# Interface swaps in a minibinder against cobyrinate a,c-diamide synthase

The target is the GATase cobBQ-type domain of cobyrinate a,c-diamide synthase from *Methanosarcina barkeri*.

Target sequence: KIGVALDEAFNFYYRDNIDLLNLAGAEIVYFSPVKDASLPEVDGLYIGGGYPELFAAELEANESMRQDIKKASAAGMPIYAECGGLMYLTEKISTGVPGKGTYHDASMPESTYSMVGALPGHTIMGQTRVVSYNIGTLNKDCLLGKKYNSFKGHEFHHSEIREIPEDAEFAITLSRGTGIKNGMDGLISGNTLGSYAHLHGVAYRE

Starting binder sequence: SLEEEARRVRREIEELRRRAERYLRTGVSAEALNEVILKLNDLANRTMYLGPADAEEFFERLGDIDYQISLLIYKLKAANQ

This is the structural model for those sequences.
């Protein structure tokens, strides 16, 4: 069983990725980080893209869900997150008027919201706008596959993640795209992996 | 054919852009916005099967639409307050 986040905050998935999970024999159970009090009984999580920054107050208020996900990560549950899902799994999200950004960033007051904290870092909205078709490879074995496996995908974000520890581990090297830091993506903590890139055709190994 | 699919995807991207632009002027229901988001997902998936030059161009355009969607979400939430 794989829990897949699907609500107003998390709604971007390549259909092919969902189809691949089904073909591999996974039972998909949808859940809502915004609305649900607790995780369903599942063996892994897939948290896709979306607009968590626009629902940050609601996500912060749903402490029981955030704690469930953090506990699942700490217990070694495989968790894969893309773009918006990555931002949700960091420690906090800040919004404000940081200069170059989206139209609504200029009209929003600066605020910081606690998030899951399963991955290290502080997501800052409005500092960078990145739009890219992505090409990358795994630089080590991980929940997405074996070292040297190649992926295509995309990234759309206007955020960056700061305060990442110097010894942080990244699983993806991008030959095309920006990623999280210095052309690297796939931030790892235990069996939790988050990337800015949406990876097309990724077989979830569990 | 691949070229026919690329032409269809390009037309649908432009239609989606225009639809989002219109909604930014007139307002949008939650249901209509969800339809825009689902269409963006469909186009992103289909773009992965096109040649690399088309993929590069189309994802730039889809990124612009993604930004429009974020503006629409912001406006919808503000209107509901």
């Amino acid at each position: 069983k794989i829990g897949v986040a699907l609500d107003e905050a998390f709604n971007f998935y390549y259909r092919d990725n969902i189809d691949l999970l089904n073909l591999a024999g996974a039972e998909i159970v949808y859940f809502s980080p915004v609305k649900d009090a607790s995780l369903p009984e599942v063996d892994g999580l897939y948290i896709g893209g979306g607009y968590p920054e626009l629902f940050a107050a609601e996500l912060e208020a749903n402490e029981s869900m955030r704690q469930d996900i953090k506990k699942a990560s700490a217990a070694g549950m495989p968790i894969y997150a893309e773009c918006g899902g990555l931002m949700y799994l960091t420690e906090k999200i800040s919004t404000g008027v940081p200069g170059k950004g989206t139209y609504h960033d200029a009209s929003m007051p600066e605020s910081t919201y606690s998030m899951v904290g399963a991955l290290p870092g502080h997501t800052i909205m409005g500092q960078t706008r990145v739009v890219s078709y992505n090409i990358g490879t795994l630089n080590k074995d991980c929940l997405l596959g074996k070292k040297y496996n190649s992926f295509k995908g995309h990234e759309f974000h206007h955020s960056e993640i700061r305060e990442i520890p110097e010894d942080a581990e990244f699983a993806i090297t991008l030959s095309r795209g920006t990623g999280i830091k210095n052309g690297m993506d796939g931030l790892i903590s235990g069996n939790t992996l988050g990337s800015y890139a949406h990876l097309h055709g990724v077989a979830y190994r569990e | 054919s691949l070229e026919e699919e690329a032409r269809r995807v390009r037309r649908e991207i432009e239609e989606l852009r225009r639809r989002a632009e219109r909604y930014l002027r007139t307002g949008v229901s939650a249901e209509a916005l969800n339809e825009v988001i689902l269409k963006l997902n469909d186009l992103a998936n289909r773009t992965m099967y096109l040649g690399p030059a088309d993929a590069e161009e189309f994802f730039e355009r889809l990124g612009d639409i993604d930004y429009q969607i974020s503006l629409l979400i912001y406006k919808l939430k503000a209107a509901n307050q």

All structures and binding outcomes here are computed predictions, with no affinity measurements behind them.

## The middle of helix 2 and partner sites on helix 3

The first variant swaps binder asparagine 45 to glutamine and alanine 55 to methionine, and is predicted to strengthen binding. On helix 2, Gln45 keeps the hydrogen bonds to target Asp16 and the backbone of Arg15 and Asp16, while its longer side chain adds packing against both. On helix 3, Met55 meets target Tyr133, as alanine does. Either swap could be responsible, and both enter the incumbent, the best design so far.

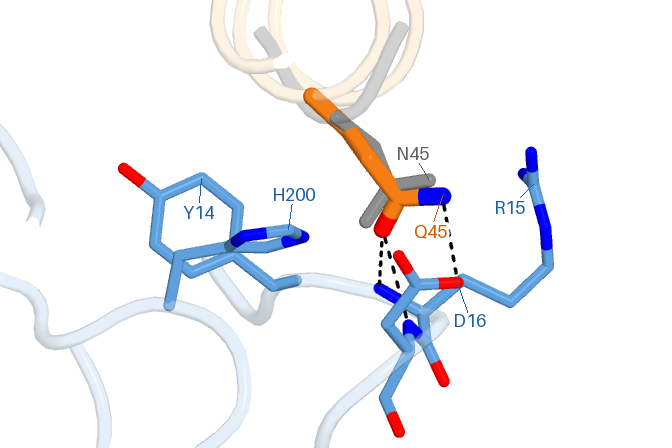
Asparagine 45 to glutamine, with the old side chain gray, the new one orange, and target Tyr14, Arg15, Asp16 and His200 blue. The close-ups each come from a single predicted structure, whose polar contacts are dashed; the discussion ignores those that don't recur across predictions.

Changing asparagine 41 to phenylalanine and lysine 77 to tryptophan brings a large predicted loss. Phe41 gives up a hydrogen bond to the backbone of target Asn11 and reaches Tyr14, His154 and His198, while Trp77 forfeits the salt bridge to target Glu58. Binder Gln45 also loses a backbone hydrogen bond with the target, so the added bulk may disturb how helix 2 sits.

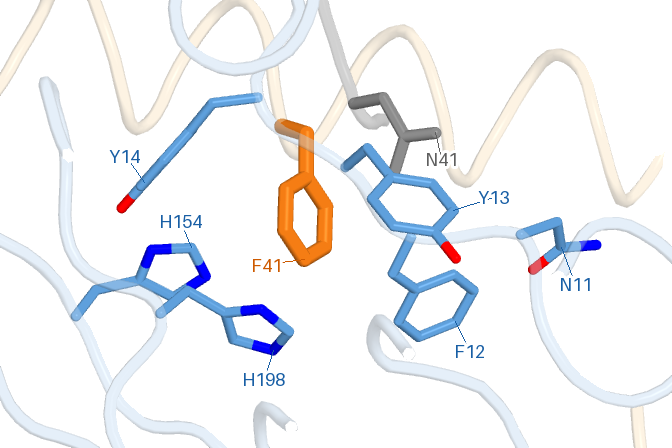
Asparagine 41 to phenylalanine, with target Asn11, Phe12, Tyr14, His154 and His198.

With asparagine 41 to serine and tyrosine 67 to asparagine, predicted binding is about the same, and the incumbent stays. Ser41 still touches target Phe12 but loses the bond to Asn11. Asn67, on helix 3, leaves target Tyr103 to hydrogen-bond with Arg129. These changes may offset each other, or each may matter little.

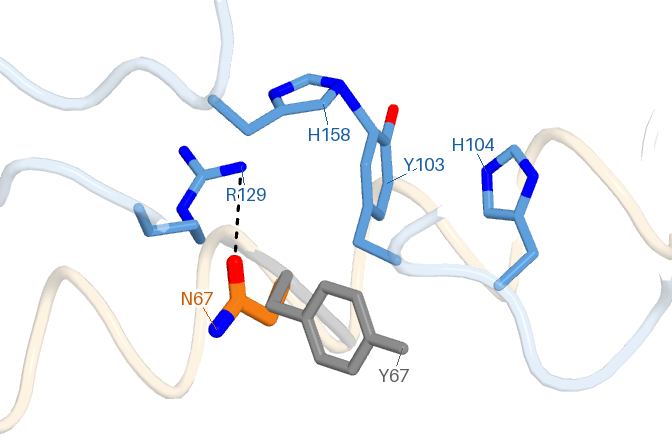
Tyrosine 67 to asparagine, with target Tyr103, His104, Arg129 and His158.

## Polar contacts on both helices

Swapping tyrosine 67 to aspartate and leucine 71 to glutamate is expected to help slightly. Asp67 exchanges its contacts with target Tyr103 for a salt bridge to Arg129 and a hydrogen bond to His158. Glu71 only grazes target His104, against which leucine rests. The new charge pair plausibly outweighs the lost packing, and both swaps are carried forward.

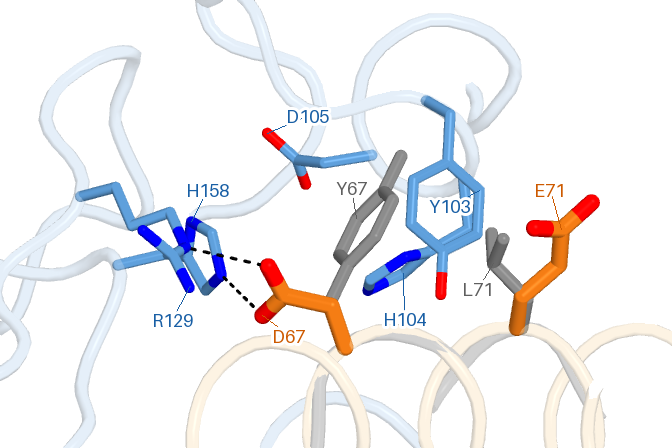
Tyrosine 67 to aspartate and leucine 71 to glutamate, with target Tyr103, His104, Arg129 and His158.

A variant with glutamine 45 to leucine and glutamate 71 to tyrosine is predicted to bind more weakly and is set aside. Leu45 lies against the same target residues, Tyr14, Arg15 and Asp16, but its hydrocarbon side chain cannot replace the amide's hydrogen bonds. Since Tyr71 restores packing with target His104, those missing bonds are the likelier cause.

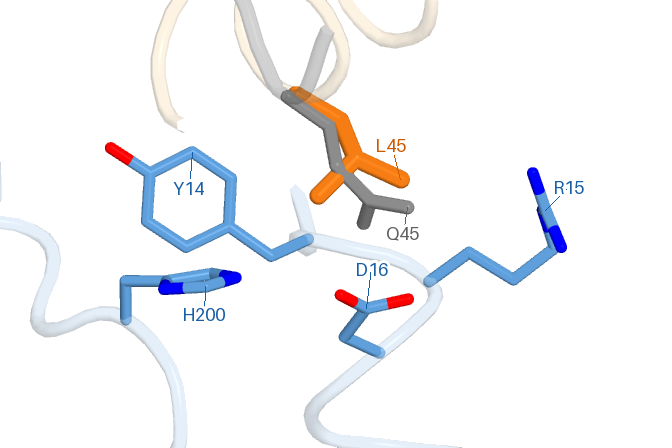
Glutamine 45 to leucine, beside target Tyr14, Arg15 and Asp16.

No clear change in affinity is predicted for phenylalanine 59 to glutamine with serine 70 to methionine, and neither helix 3 swap is kept. Gln59 retains the ring's target partners, Tyr133, His154 and Phe156. Met70 turns a marginal contact into broad packing that includes target Tyr51, Leu54 and Tyr103. The contacts do not explain why this brings no benefit.

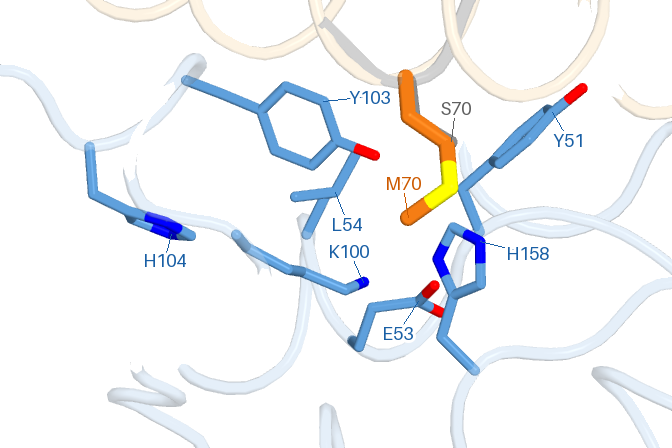
Serine 70 to methionine, among target Tyr51, Glu53, Leu54, Lys100, Tyr103 and His158.

Together, glutamine 45 to valine and aspartate 67 to tyrosine are expected to reduce affinity sharply. Val45 touches target Tyr14 and His200 but makes no bonds to Arg15 or Asp16. Tyr67 abandons target Arg129 and His158 for Tyr103 and His104. Because an earlier incumbent with Tyr67 trails only slightly, much of the damage probably comes from valine, which is short, nonpolar and a poor helix former.

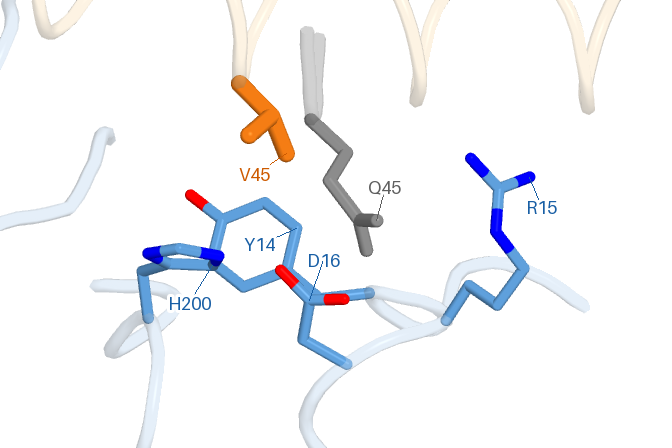
Glutamine 45 to valine, with target Tyr14, Arg15, Asp16 and His200.

## Around target Phe12, Tyr51 and Phe156

Swapping asparagine 41 to isoleucine and glutamine 68 to lysine leaves predicted binding level, so the incumbent stands. Like serine, Ile41 keeps contact with target Phe12 without bonding to Asn11, which suggests that this bond is dispensable. Binder position 68 has no lasting contact with the target in either form.

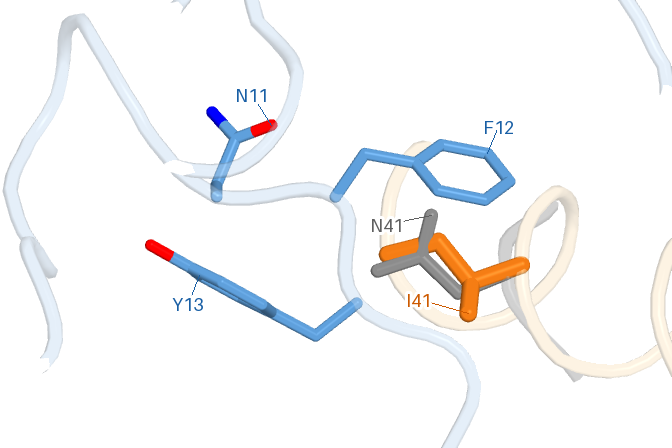
Asparagine 41 to isoleucine, beside target Asn11, Phe12 and Tyr13.

The next variant combines serine 29 to threonine, isoleucine 37 to asparagine, glycine 63 to alanine and glutamine 68 to methionine, and is expected neither to help nor to hurt. Asn37 trades packing against target Asn11 for a hydrogen bond to Tyr51. Ala63 settles against target Arg129, Val131 and Phe156, which glycine scarcely reaches. Binder positions 29, in a loop, and 68 remain without steady partners. None of the swaps is retained.

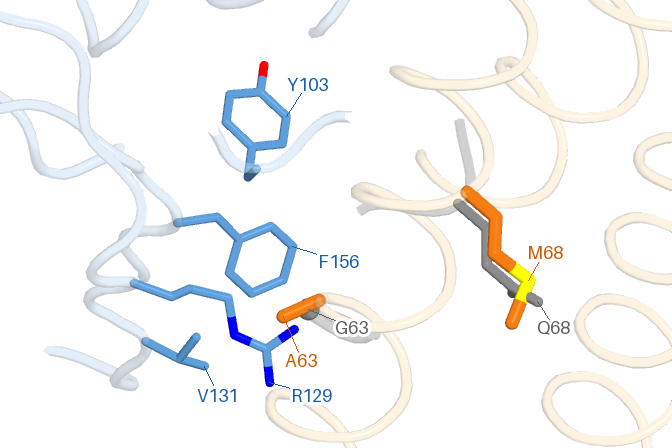
Glycine 63 to alanine and glutamine 68 to methionine, with target Tyr103, Arg129, Val131 and Phe156.

Changing aspartate 66 to tyrosine and lysine 77 to isoleucine makes little difference to predicted affinity, and the incumbent remains. Tyr66 keeps target Tyr51 and Phe156 as neighbors and adds Phe12. Ile77 loses the salt bridge to target Glu58 but lies against Leu54 and Phe55. Hydrophobic packing may compensate for the lost polar contacts.

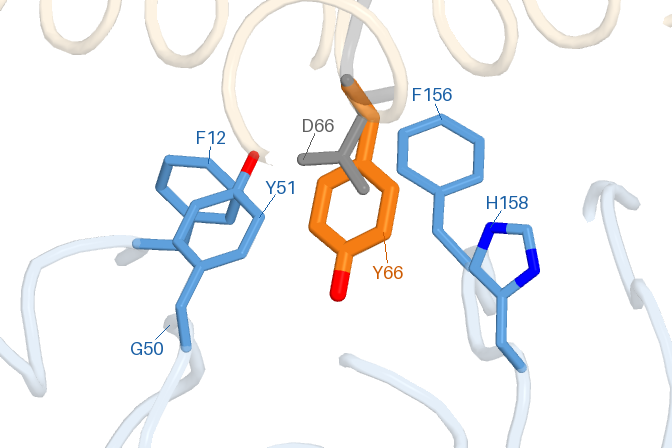
Aspartate 66 to tyrosine, with target Phe12, Tyr51 and Phe156.

Alanine 32 to aspartate, leucine 40 to tyrosine, glycine 63 to alanine and aspartate 66 to serine together give a predicted gain, and all four join the incumbent. On helix 2, Tyr40 rests against target Phe12, which leucine only brushes, while position 32 still has no steady contact. Ala63 again meets target Arg129, Val131 and Phe156. Ser66 preserves the hydrogen bond to target Tyr51, though not the packing against it. The new aromatic pairing is a plausible source of the gain, but no swap is isolated.

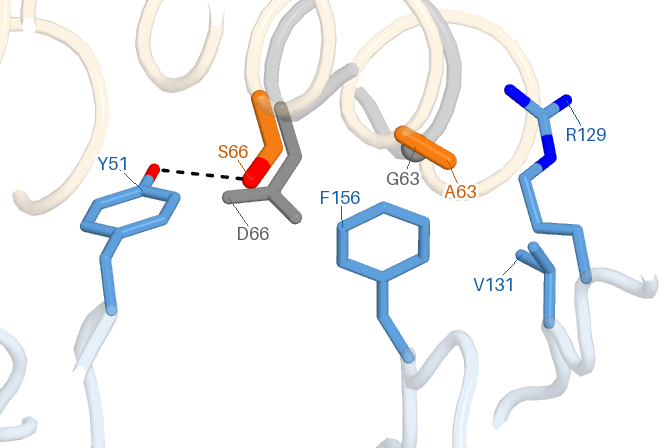
Aspartate 66 to serine and glycine 63 to alanine, with target Tyr51, Arg129, Val131 and Phe156.

A variant carrying tyrosine 40 to phenylalanine, alanine 63 to glycine, serine 66 to aspartate and glutamate 71 to leucine is predicted to bind about as tightly, and is not adopted. Phe40 holds target Phe12 and adds Phe156. Gly63 loses alanine's packing, Asp66 regains packing with target Tyr51, and Leu71 leans on target His104 instead of hydrogen-bonding to it. Since positions 63 and 66 revert without evident cost, the preceding gain may rest on the ring at 40 or on Asp32.

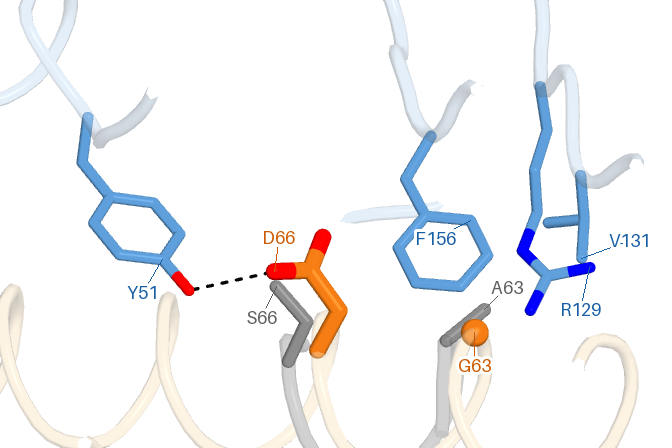
Serine 66 to aspartate and alanine 63 to glycine, with target Tyr51, Arg129, Val131 and Phe156.

## Along the length of helix 3

Swapping alanine 63 to glycine and glutamate 71 to lysine has no clear effect on predicted binding, and neither swap is kept. Gly63 again largely withdraws from target Arg129, Val131 and Phe156. Lys71 replaces the hydrogen bond to target His104 with packing and removes a negative charge near target Asp105. Relief of that repulsion could balance the losses, or both sites may simply be tolerant.

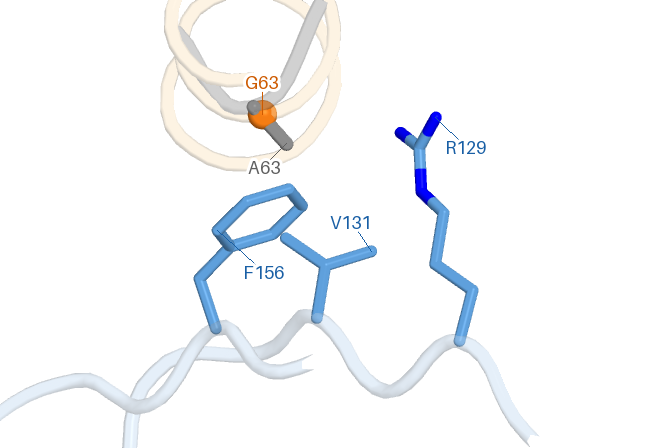
Alanine 63 to glycine, beside target Arg129, Val131 and Phe156.

With asparagine 41 to isoleucine, glutamate 56 to phenylalanine, glutamate 60 to isoleucine and tyrosine 74 to leucine, expected affinity is essentially unchanged, and the incumbent holds. Ile41 again lacks the bond to target Asn11, while Phe56 and Ile60 give up salt bridges to target Arg176 and Arg129, respectively. Leu74 contacts target Leu54 and His104 in place of Ala106. Either the two bridges contribute little, it seems, or the new packing compensates.

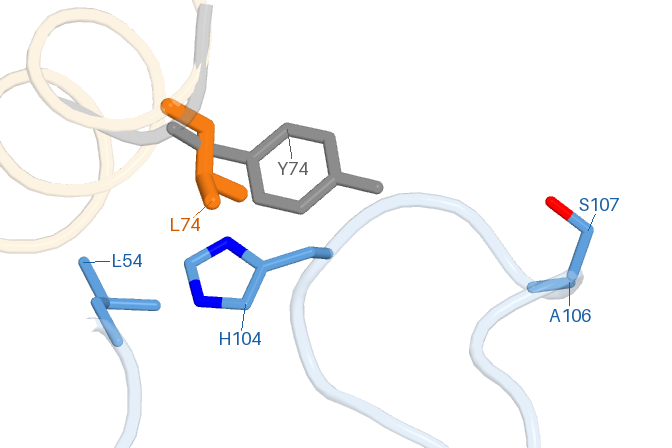
Tyrosine 74 to leucine, with target Leu54, His104 and Ala106.

## The interface as a whole

The best design is the incumbent formed when Asp32, Tyr40, Ala63 and Ser66 join Gln45, Met55, Asp67 and Glu71. It is predicted to bind far more tightly than the starting design, and its interface is modeled with confidence.

Final binder sequence: SLEEEARRVRREIEELRRRAERYLRTGVSAEDLNEVILKYNDLAQRTMYLGPADMEEFFERLADISDQISELIYKLKAANQ

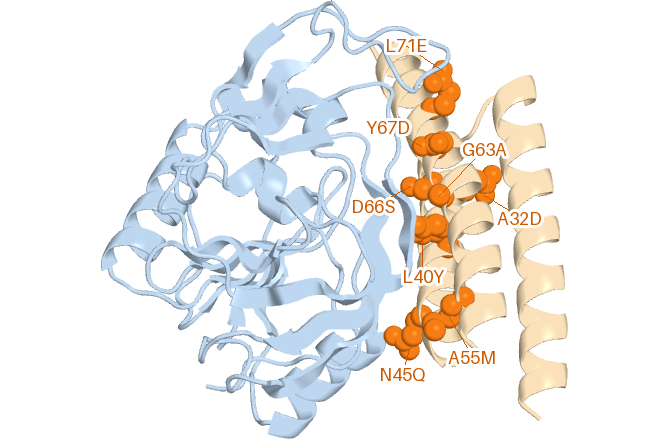
The final complex, with the target pale blue, the binder pale orange and side chains that differ from the start as orange spheres.

The predictions most clearly favor a hydrogen-bonding amide, here glutamine, at binder position 45, facing target Arg15 and Asp16. More tentatively, since swaps always come in groups, they favor aspartate at 67 for target Arg129 and His158, and an aromatic ring at 40 for target Phe12. Binder Met48, Ile69 and Ile73 supply hydrophobic packing around target Tyr14, Tyr51, Leu54 and Phe55, although no variant tests them.

Binder positions 63, 66 and 71 accept several side chains, and 41 accepts small or medium ones. The predictions argue against aliphatic residues at 45 and against pairing bulky aromatics at 41 and 77. Extra contact alone, as with methionine at 70, is no assurance of tighter predicted binding.